Mutating a minibinder against the opus reverse transcriptase domain

The target was the reverse transcriptase domain of the retrovirus-related Pol polyprotein from the Drosophila melanogaster transposon opus. The site combined a largely hydrophobic helix face with the neighbouring strands and loops.

Target sequence: LQDGIIRPSNSPYNSPIWIVPKKPKPNGEKQYRMVVDFKRLNTVTIPDTYPIPDINATLASLGNAKYFTTLDLTSGFHQIHMKESDIPKTAFSTLNGKYEFLRLPFGLKNAPAIFQRMIDDILREHIGKVCYVYIDDIIVFSEDYDTHWKNLRLVLASLSKANLQVNLEKSHFLDTQVEFLGYIV

Starting binder, 63 residues: MKRTFDSENDEDIRKITRDAVRSAPSLKEAIAFIIAILRKNGIVNIPAEDLDDFIEEFRRANQ

In silico complex, binder last:
Amino acid sequence: LQDGIIRPSNSPYNSPIWIVPKKPKPNGEKQYRMVVDFKRLNTVTIPDTYPIPDINATLASLGNAKYFTTLDLTSGFHQIHMKESDIPKTAFSTLNGKYEFLRLPFGLKNAPAIFQRMIDDILREHIGKVCYVYIDDIIVFSEDYDTHWKNLRLVLASLSKANLQVNLEKSHFLDTQVEFLGYIV
Amino acid sequence: MKRTFDSENDEDIRKITRDAVRSAPSLKEAIAFIIAILRKNGIVNIPAEDLDDFIEEFRRANQ
């Protein structure tokens, strides 16, 4: 059981798992992760049409910003609790038993839209003014250094109210140039 | 292993981090100290509340 992310399941649903290699550690140690294949479940899931922003329009909106912070939200989808009625639908089997997700798993058709909706609600008053949000990626922007730390604190205060965590390895602070969604701004 | 900062269980790390932040010459340096100290202790994730608290500590030291 992984920190309240999954629990044992008696559900009639089942999705297969795959073991996928990760990038090796610097010492050459091979790493693997488990991936649940939700392909069959996704074919019967009603699409959530919540809009995810157009990246090109977002990049154009950064305008005259000179300082940037990108925040990566830790295990983004796993910070969201699953709706109780949907938990059994995520059941998957391993060699050690059958389990189901209590938190939003990666790979569900609607996961990006669900996450975007939640983050948009949390940051509603700041989006377009001091930050933009694309799923679990947040870019905080400003024209000058003194404004930037104030903008960063506004975003962090909102995320704090929602008990969200920041991944320090994947976040970048106070840069004059950042890679956001594969683009350099 | 990778873990999350816990202000209740990581009080000693919190004190060291606060002291470093107070001595930082800029916000960028303060954040760099926070990241370096936490990474040295195997911490890669931080609640937004705790990160904001460290940034507030920097602000107070510059009053």

All structures and binding changes described here were computed predictions, not experimental observations.

In the starting model, binder helix 3 lay along target W149, L152, R153 and L156, while helix 2 covered target Y145, L168, F173 and L174. The binder segment from V44 to A48, which included a short strand, made backbone hydrogen bonds to target L168, V166 and L164. Every mutation below was in the binder, and each variant was compared with the baseline, meaning the best design up to that point.

1. E49→K/I55→V/R59→K changed helix 3, where E49 grazed target S160, I55 rested on target L152 and R153, and R59 lay against target W149, near the like charge of R153. Predicted affinity was about the same, and the starting design remained the baseline. V55 touched target W149 and R153, while both lysines kept the light or packing contacts of their predecessors. Any relief of charge repulsion may have been offset by losses, including the hydrogen bond from binder K28 to target Y145.

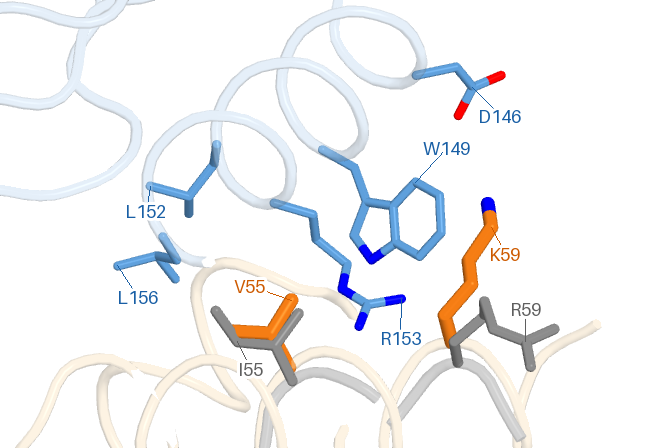
I55→V and R59→K near target W149, L152 and R153, with old side chains in gray, new ones in orange and target residues in blue. Here and below, any dashes link polar atoms that lie close in one sampled model; the text counts only contacts that most of the models share.

2. M1→S replaced the N-terminal methionine, which had no stable contact with the target. This variant was predicted to bind better and became the baseline. The serine made no lasting contact either, so the interface contacts did not explain the gain.

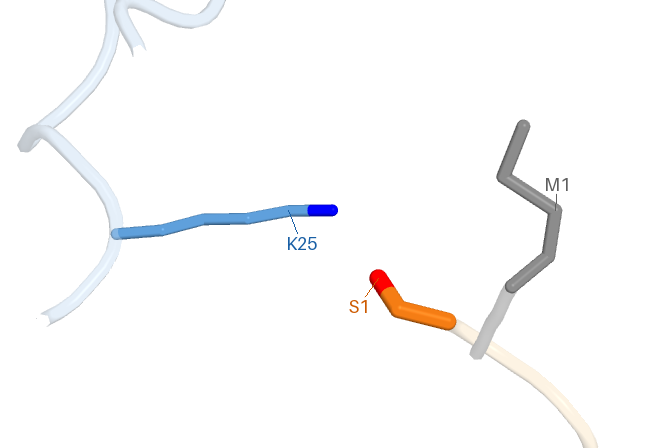
M1→S, shown with target K25.

3. D52→L altered a helix 3 aspartate that formed a salt bridge with target R153 and leaned on target L156. Predicted affinity rose, and the mutation was kept. Leucine lay against target R153, L156 and A157, while binder I55 shifted from target L152 and R153 to W149. This patch probably rewarded nonpolar coverage more than charge pairing: an arginine has a hydrocarbon stem to pack against, and partly burying a carboxylate costs it favourable interactions with water.

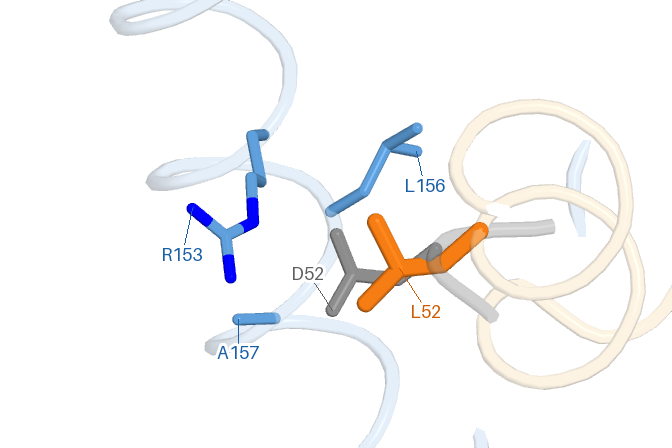
D52→L beside target R153, L156 and A157.

4. In S1→M/D12→E/I35→V/N45→D, the first two positions had no steady target contact, I35 touched target L168 and F173, and N45 brushed target S75 and Q165 through N167. The combination was predicted to impair binding and was dropped. D45 gained hydrogen bonds to target S75 and N167, but V35 lost target F173 and scarcely reached L168. Thinner packing could have contributed, as could undoing the earlier gain at position 1.

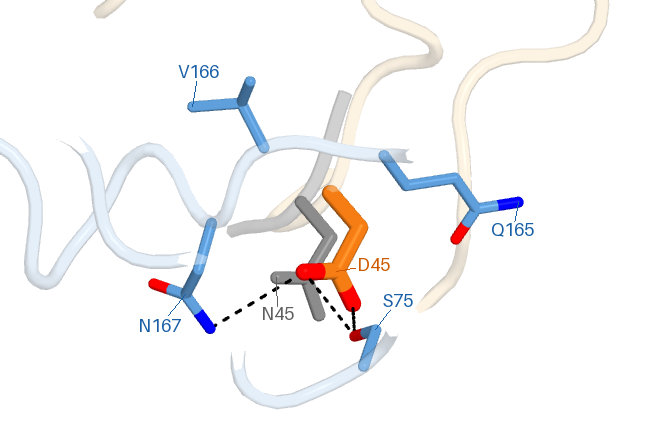
N45→D with target S75, Q165, V166 and N167.

5. S26→T added a methyl group in the loop before helix 2, where serine lightly touched target Y145. Predicted affinity hardly moved, so the baseline stood. Threonine also only skimmed that tyrosine, suggesting that the extra methyl buried little surface.

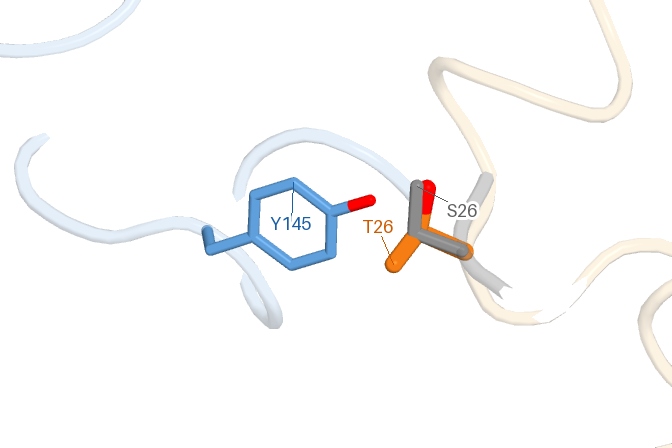
S26→T next to target Y145.

6. N9→A shortened a helix 1 residue with no persistent target partner. Binding was predicted to be essentially unchanged, and the variant was not adopted. Alanine stayed off the interface too, and the small contact shifts elsewhere apparently amounted to little.

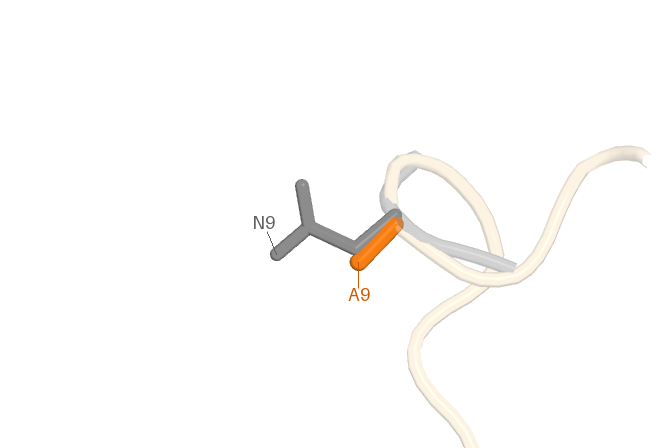
N9→A, with no target residue close enough to draw.

7. N9→A/S26→T/I31→L/F58→W combined the previous two mutations with changes at I31, which sat against target F173, and F58, which had no steady contact. Predicted affinity was slightly higher, and all four were carried forward. L31 stayed on target F173, W58 remained unengaged, and binder L38 took over from I35 against target L168. Since the first two mutations had been neutral alone, L31 or W58 may have adjusted how the helices sat, though neither was tested separately.

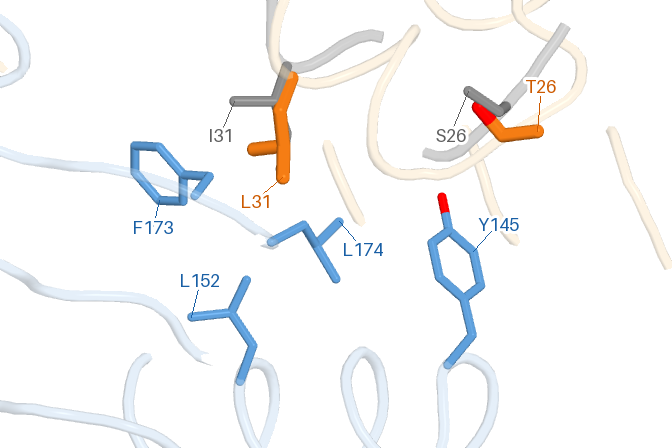
I31→L and S26→T near target Y145, F173 and L174.

8. T26→F/L31→M/N45→H/R59→F came next. T26 had been marginally in touch with target Y145, and N45 with target S75 and Q165 through N167; L31 and R59 rested on target F173 and W149, respectively. Predicted affinity fell slightly, leaving the baseline in place. H45 settled against target S75 and N167, and the other new side chains found no new partners. Binder K28 lost its hold on target Y145 and L174, which may have outweighed the gains, including its new hydrogen bond to target F173.

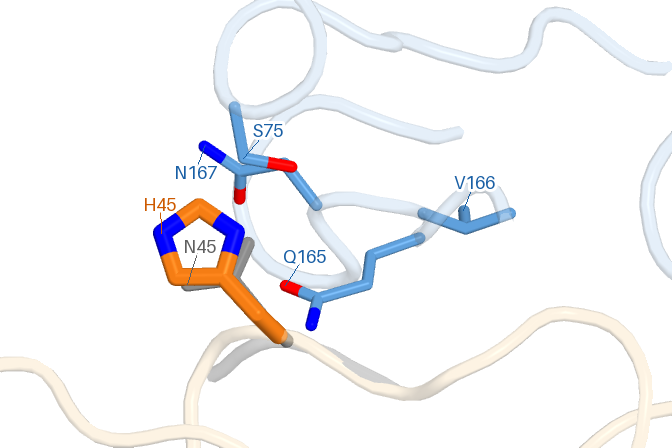
N45→H beside target S75, Q165 and N167.

9. E11→S/D53→G/R59→K removed two acidic side chains without steady target contacts and swapped the arginine lying on target W149. The variant was predicted to bind slightly better and became the baseline. K59 stayed on that tryptophan and binder I55 regained contact with it, while S11 and G53 remained off the interface. Better coverage of the ring was a possible reason, but no single mutation could be credited.

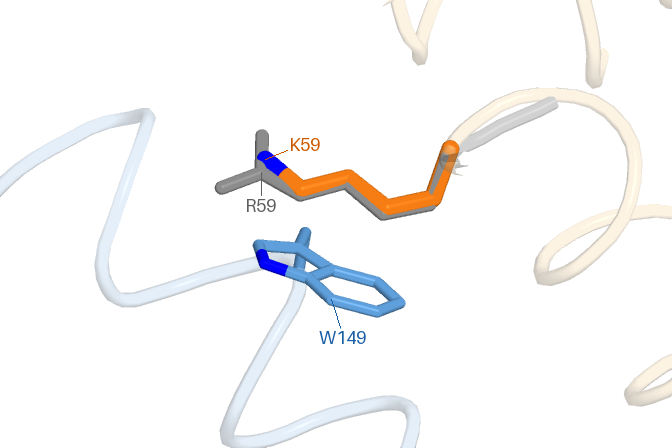
R59→K against target W149.

10. K15→R/I35→V/E56→L involved a noncontacting lysine, the isoleucine on target F173, and the glutamate paired with target R153. There was no appreciable change in predicted affinity, and none of the mutations was kept. V35 still reached target F173, and L56 replaced the salt bridge with packing against the same arginine. Nonpolar contact may have roughly compensated for the lost charge pair.

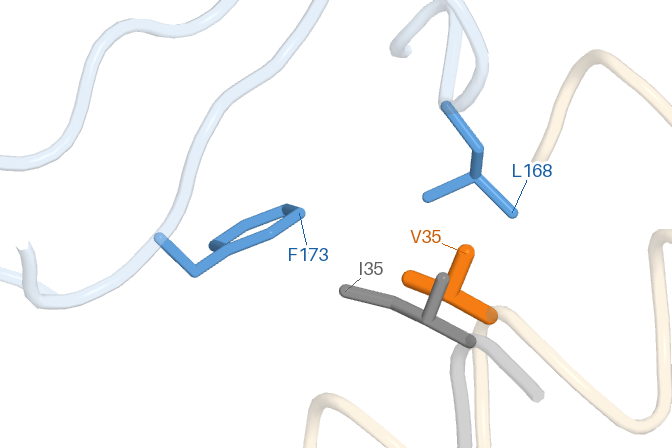
I35→V with target L168 and F173.

11. N62→H changed a residue near the C-terminus that had no regular contact with the target. Predicted binding stayed level, and the baseline was retained. Histidine found no partner either, so this position probably lay too far out to matter much, despite some reshuffled contacts elsewhere.

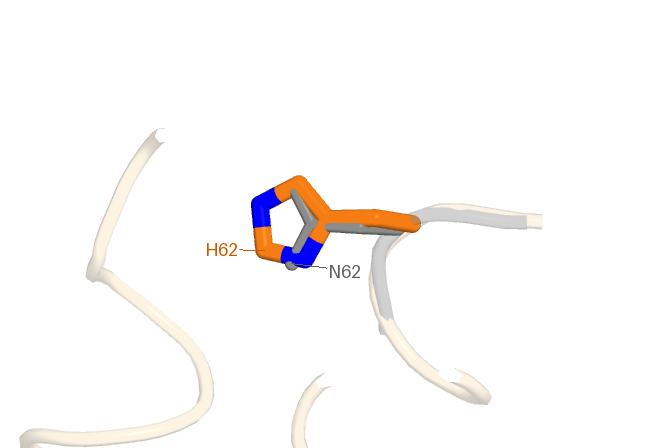
N62→H, with no target residue within drawing distance.

12. L38→V/V44→F/I46→V/L52→V shortened three side chains and enlarged one. L38 and I46 had contacted target L168, V44 lay against target E169, and L52 spanned target R153, L156 and A157. Predicted affinity was lower, and the variant was discarded. F44 and V46 preserved their backbone hydrogen bonds and packing partners, but V38 nearly lost target L168 and V52 retained only target L156. The likeliest cost was reduced hydrophobic coverage, since valine reaches less far than leucine and is also less suited to a helix.

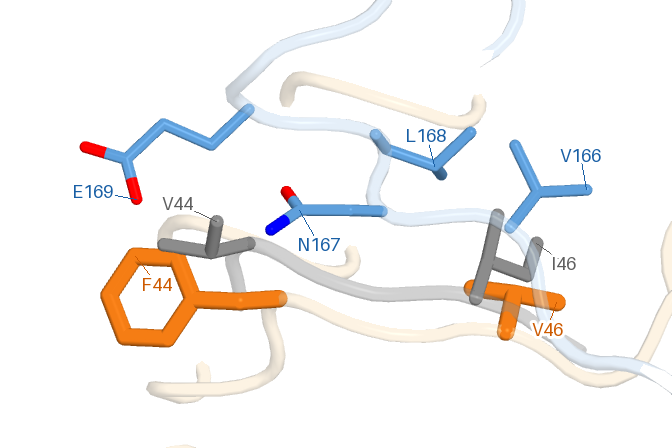
V44→F and I46→V along target V166, N167, L168 and E169.

13. L31→M/P47→M/I55→F/E56→D spread across the interface. Beforehand, L31 touched target F173, P47 grazed target L164 and Q165, I55 sat on target W149 and L152, and E56 paired with target R153. The set was predicted to bind worse and was not kept. M47 now contacted target N163 and Q165, F55 added target L156, and M31 and D56 held the existing partners. However, binder L27 and K28 lost contacts with target Y145, and binder K2 lost its salt bridge to target E169. The added bulk may have nudged the binder out of position.

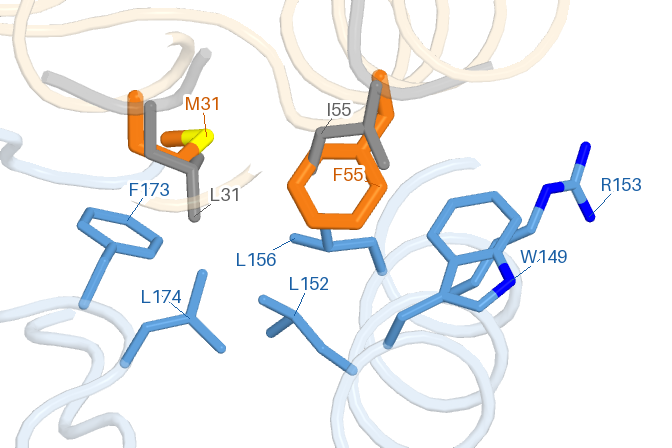
I55→F and L31→M among target W149, L152, L156 and F173.

14. V44→W/A48→S/E56→Q changed the valine beside target E169, the alanine tucked against target L159 and S160, and the glutamate bridging to target R153. It was predicted to impair binding slightly, so the baseline held. W44 kept the same partners, S48 added a hydrogen bond to the backbone of target L164, and Q56 gave up the salt bridge to touch target W149. The new bond may not have repaid the cost of burying a hydroxyl, although the lost charge pair or binder L38 slipping off target L168 could also have been responsible.

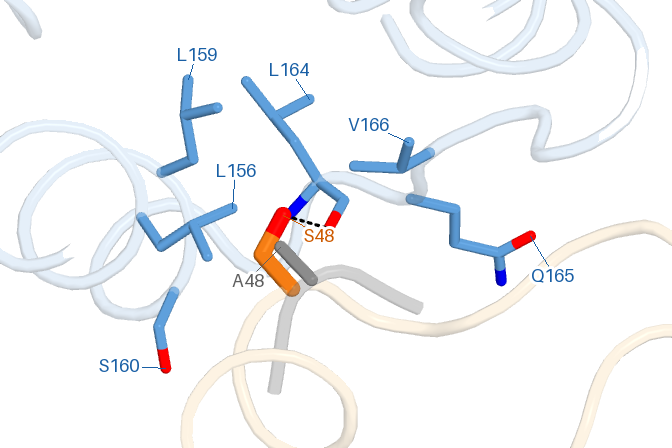
A48→S near target L159, S160 and L164.

15. K2→P/I35→V/E49→K replaced a lysine salt-bridged to target E169, the isoleucine on target F173, and a glutamate at the fringe of target S160. Predicted affinity was much as before, and the variant was set aside. P2 lost the salt bridge and merely brushed target K22, while V35 and K49 kept the existing contacts. That charge pair, on a terminal loop and probably exposed to water, seemed to contribute little.

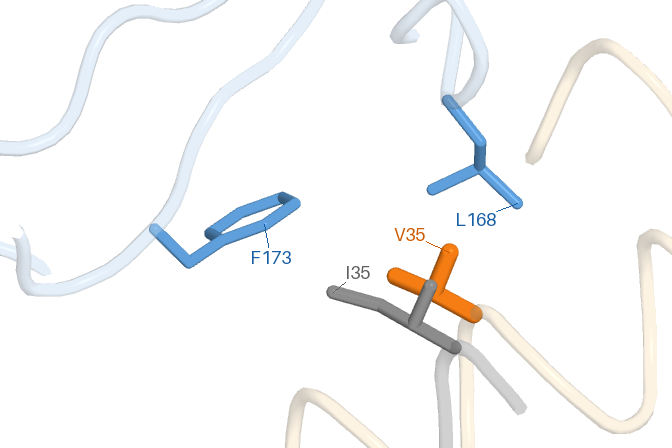
I35→V beside target L168 and F173.

16. E49→K, this time alone, reversed the charge of the residue skimming target S160. The model predicted similar binding, and the baseline was unchanged. Lysine made the same glancing contact, suggesting that the target had little charge preference here. Binder I55 lost its contacts with target W149 and L152 without an evident penalty.

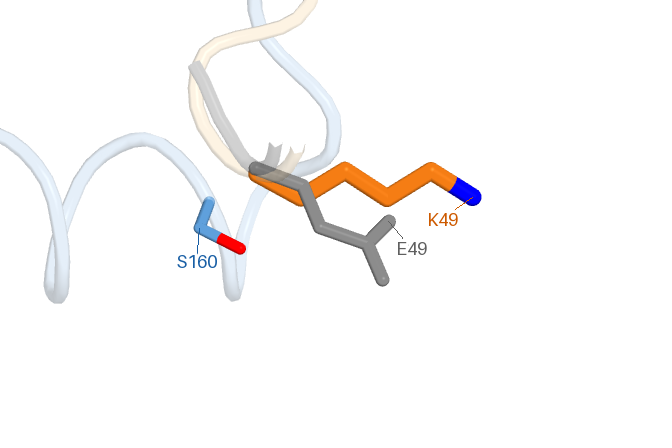
E49→K next to target S160.

17. T26→I/L27→Y/V44→R/A48→Y enlarged four interface residues. T26 had rested on target Y145, L27 on target Y145, W149 and L174, V44 on target E169, and A48 on target L159 and S160. Predicted affinity fell sharply, and the variant was rejected. The binder could no longer be placed reliably, so no new contacts could be read. Tyrosine plausibly overfilled the space at position 48 or 27, both of which also made backbone hydrogen bonds that required a close approach.

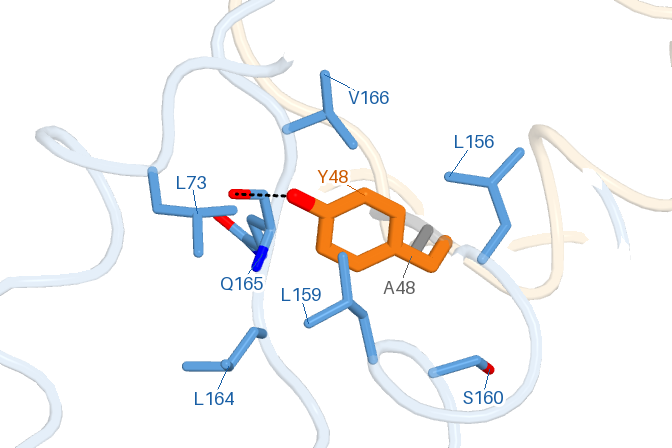
A48→Y with target L156, L159, S160, L164 and V166.

18. V44→A/A48→Q/L51→I altered the residues whose backbones bonded to target L168 and L164, along with the leucine lying between target L156 and F173. It was predicted to bind far worse and was also rejected. Again the model gave no trustworthy binding arrangement. Both severe losses involved a much larger residue at position 48, which pointed to crowding there, but both also changed position 44, and the β-branched I51 could have disturbed packing too.

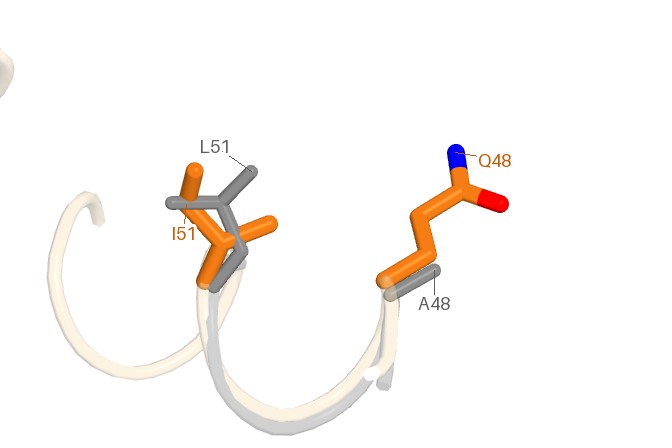
A48→Q and L51→I, with the old binder laid onto the new pose and no target residue close enough to draw.

The best design overall was variant 9, which carried M1→S/N9→A/E11→S/S26→T/I31→L/D52→L/D53→G/F58→W/R59→K. It was predicted to bind far better than the starting design, with moderate confidence in the modelled interface.

Final sequence: SKRTFDSEADSDIRKITRDAVRSAPTLKEALAFIIAILRKNGIVNIPAEDLLGFIEEWKRANQ

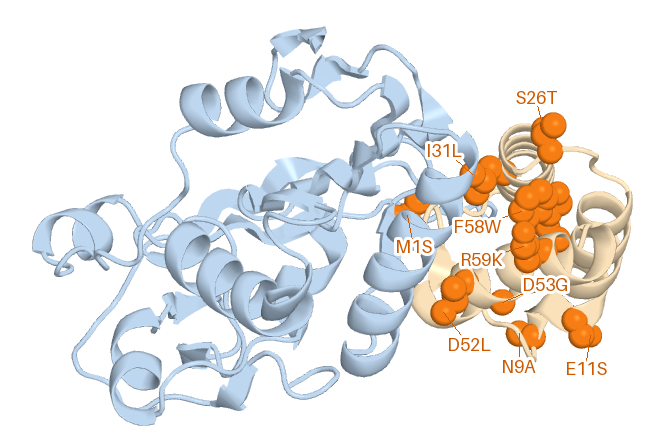
The final complex, with the target in pale blue, the binder in pale orange and side chains that differ from the start as orange spheres.

Taken together, the predictions favoured a hydrophobic binder face held in register by backbone hydrogen bonds from V44, I46 and A48 to target L168, V166 and L164. Medium-sized aliphatic side chains carried the packing: binder L27 on target Y145, W149 and L174, binder L31, I35 and L51 around target F173, binder L38 and I46 on target L168, and binder I55 on target W149 and L152. The clearest interface preference was for leucine over aspartate at binder position 52, covering target R153, L156 and A157. Serine at position 1 was also favoured, for no visible reason.

The binder's rim was more forgiving, accepting either charge at 49, lysine or arginine at 59 and, in combinations, the loss of the salt bridge at 2 or 56. The cautions all came from combined mutations and were therefore less certain. The predictions favoured keeping alanine at 48, retaining leucine's reach at 38 and 52, and avoiding bulky replacements at 27, 44 and 55. Variants that gained hydrogen bonds at 45 or 48 while giving up packing elsewhere brought no predicted benefit.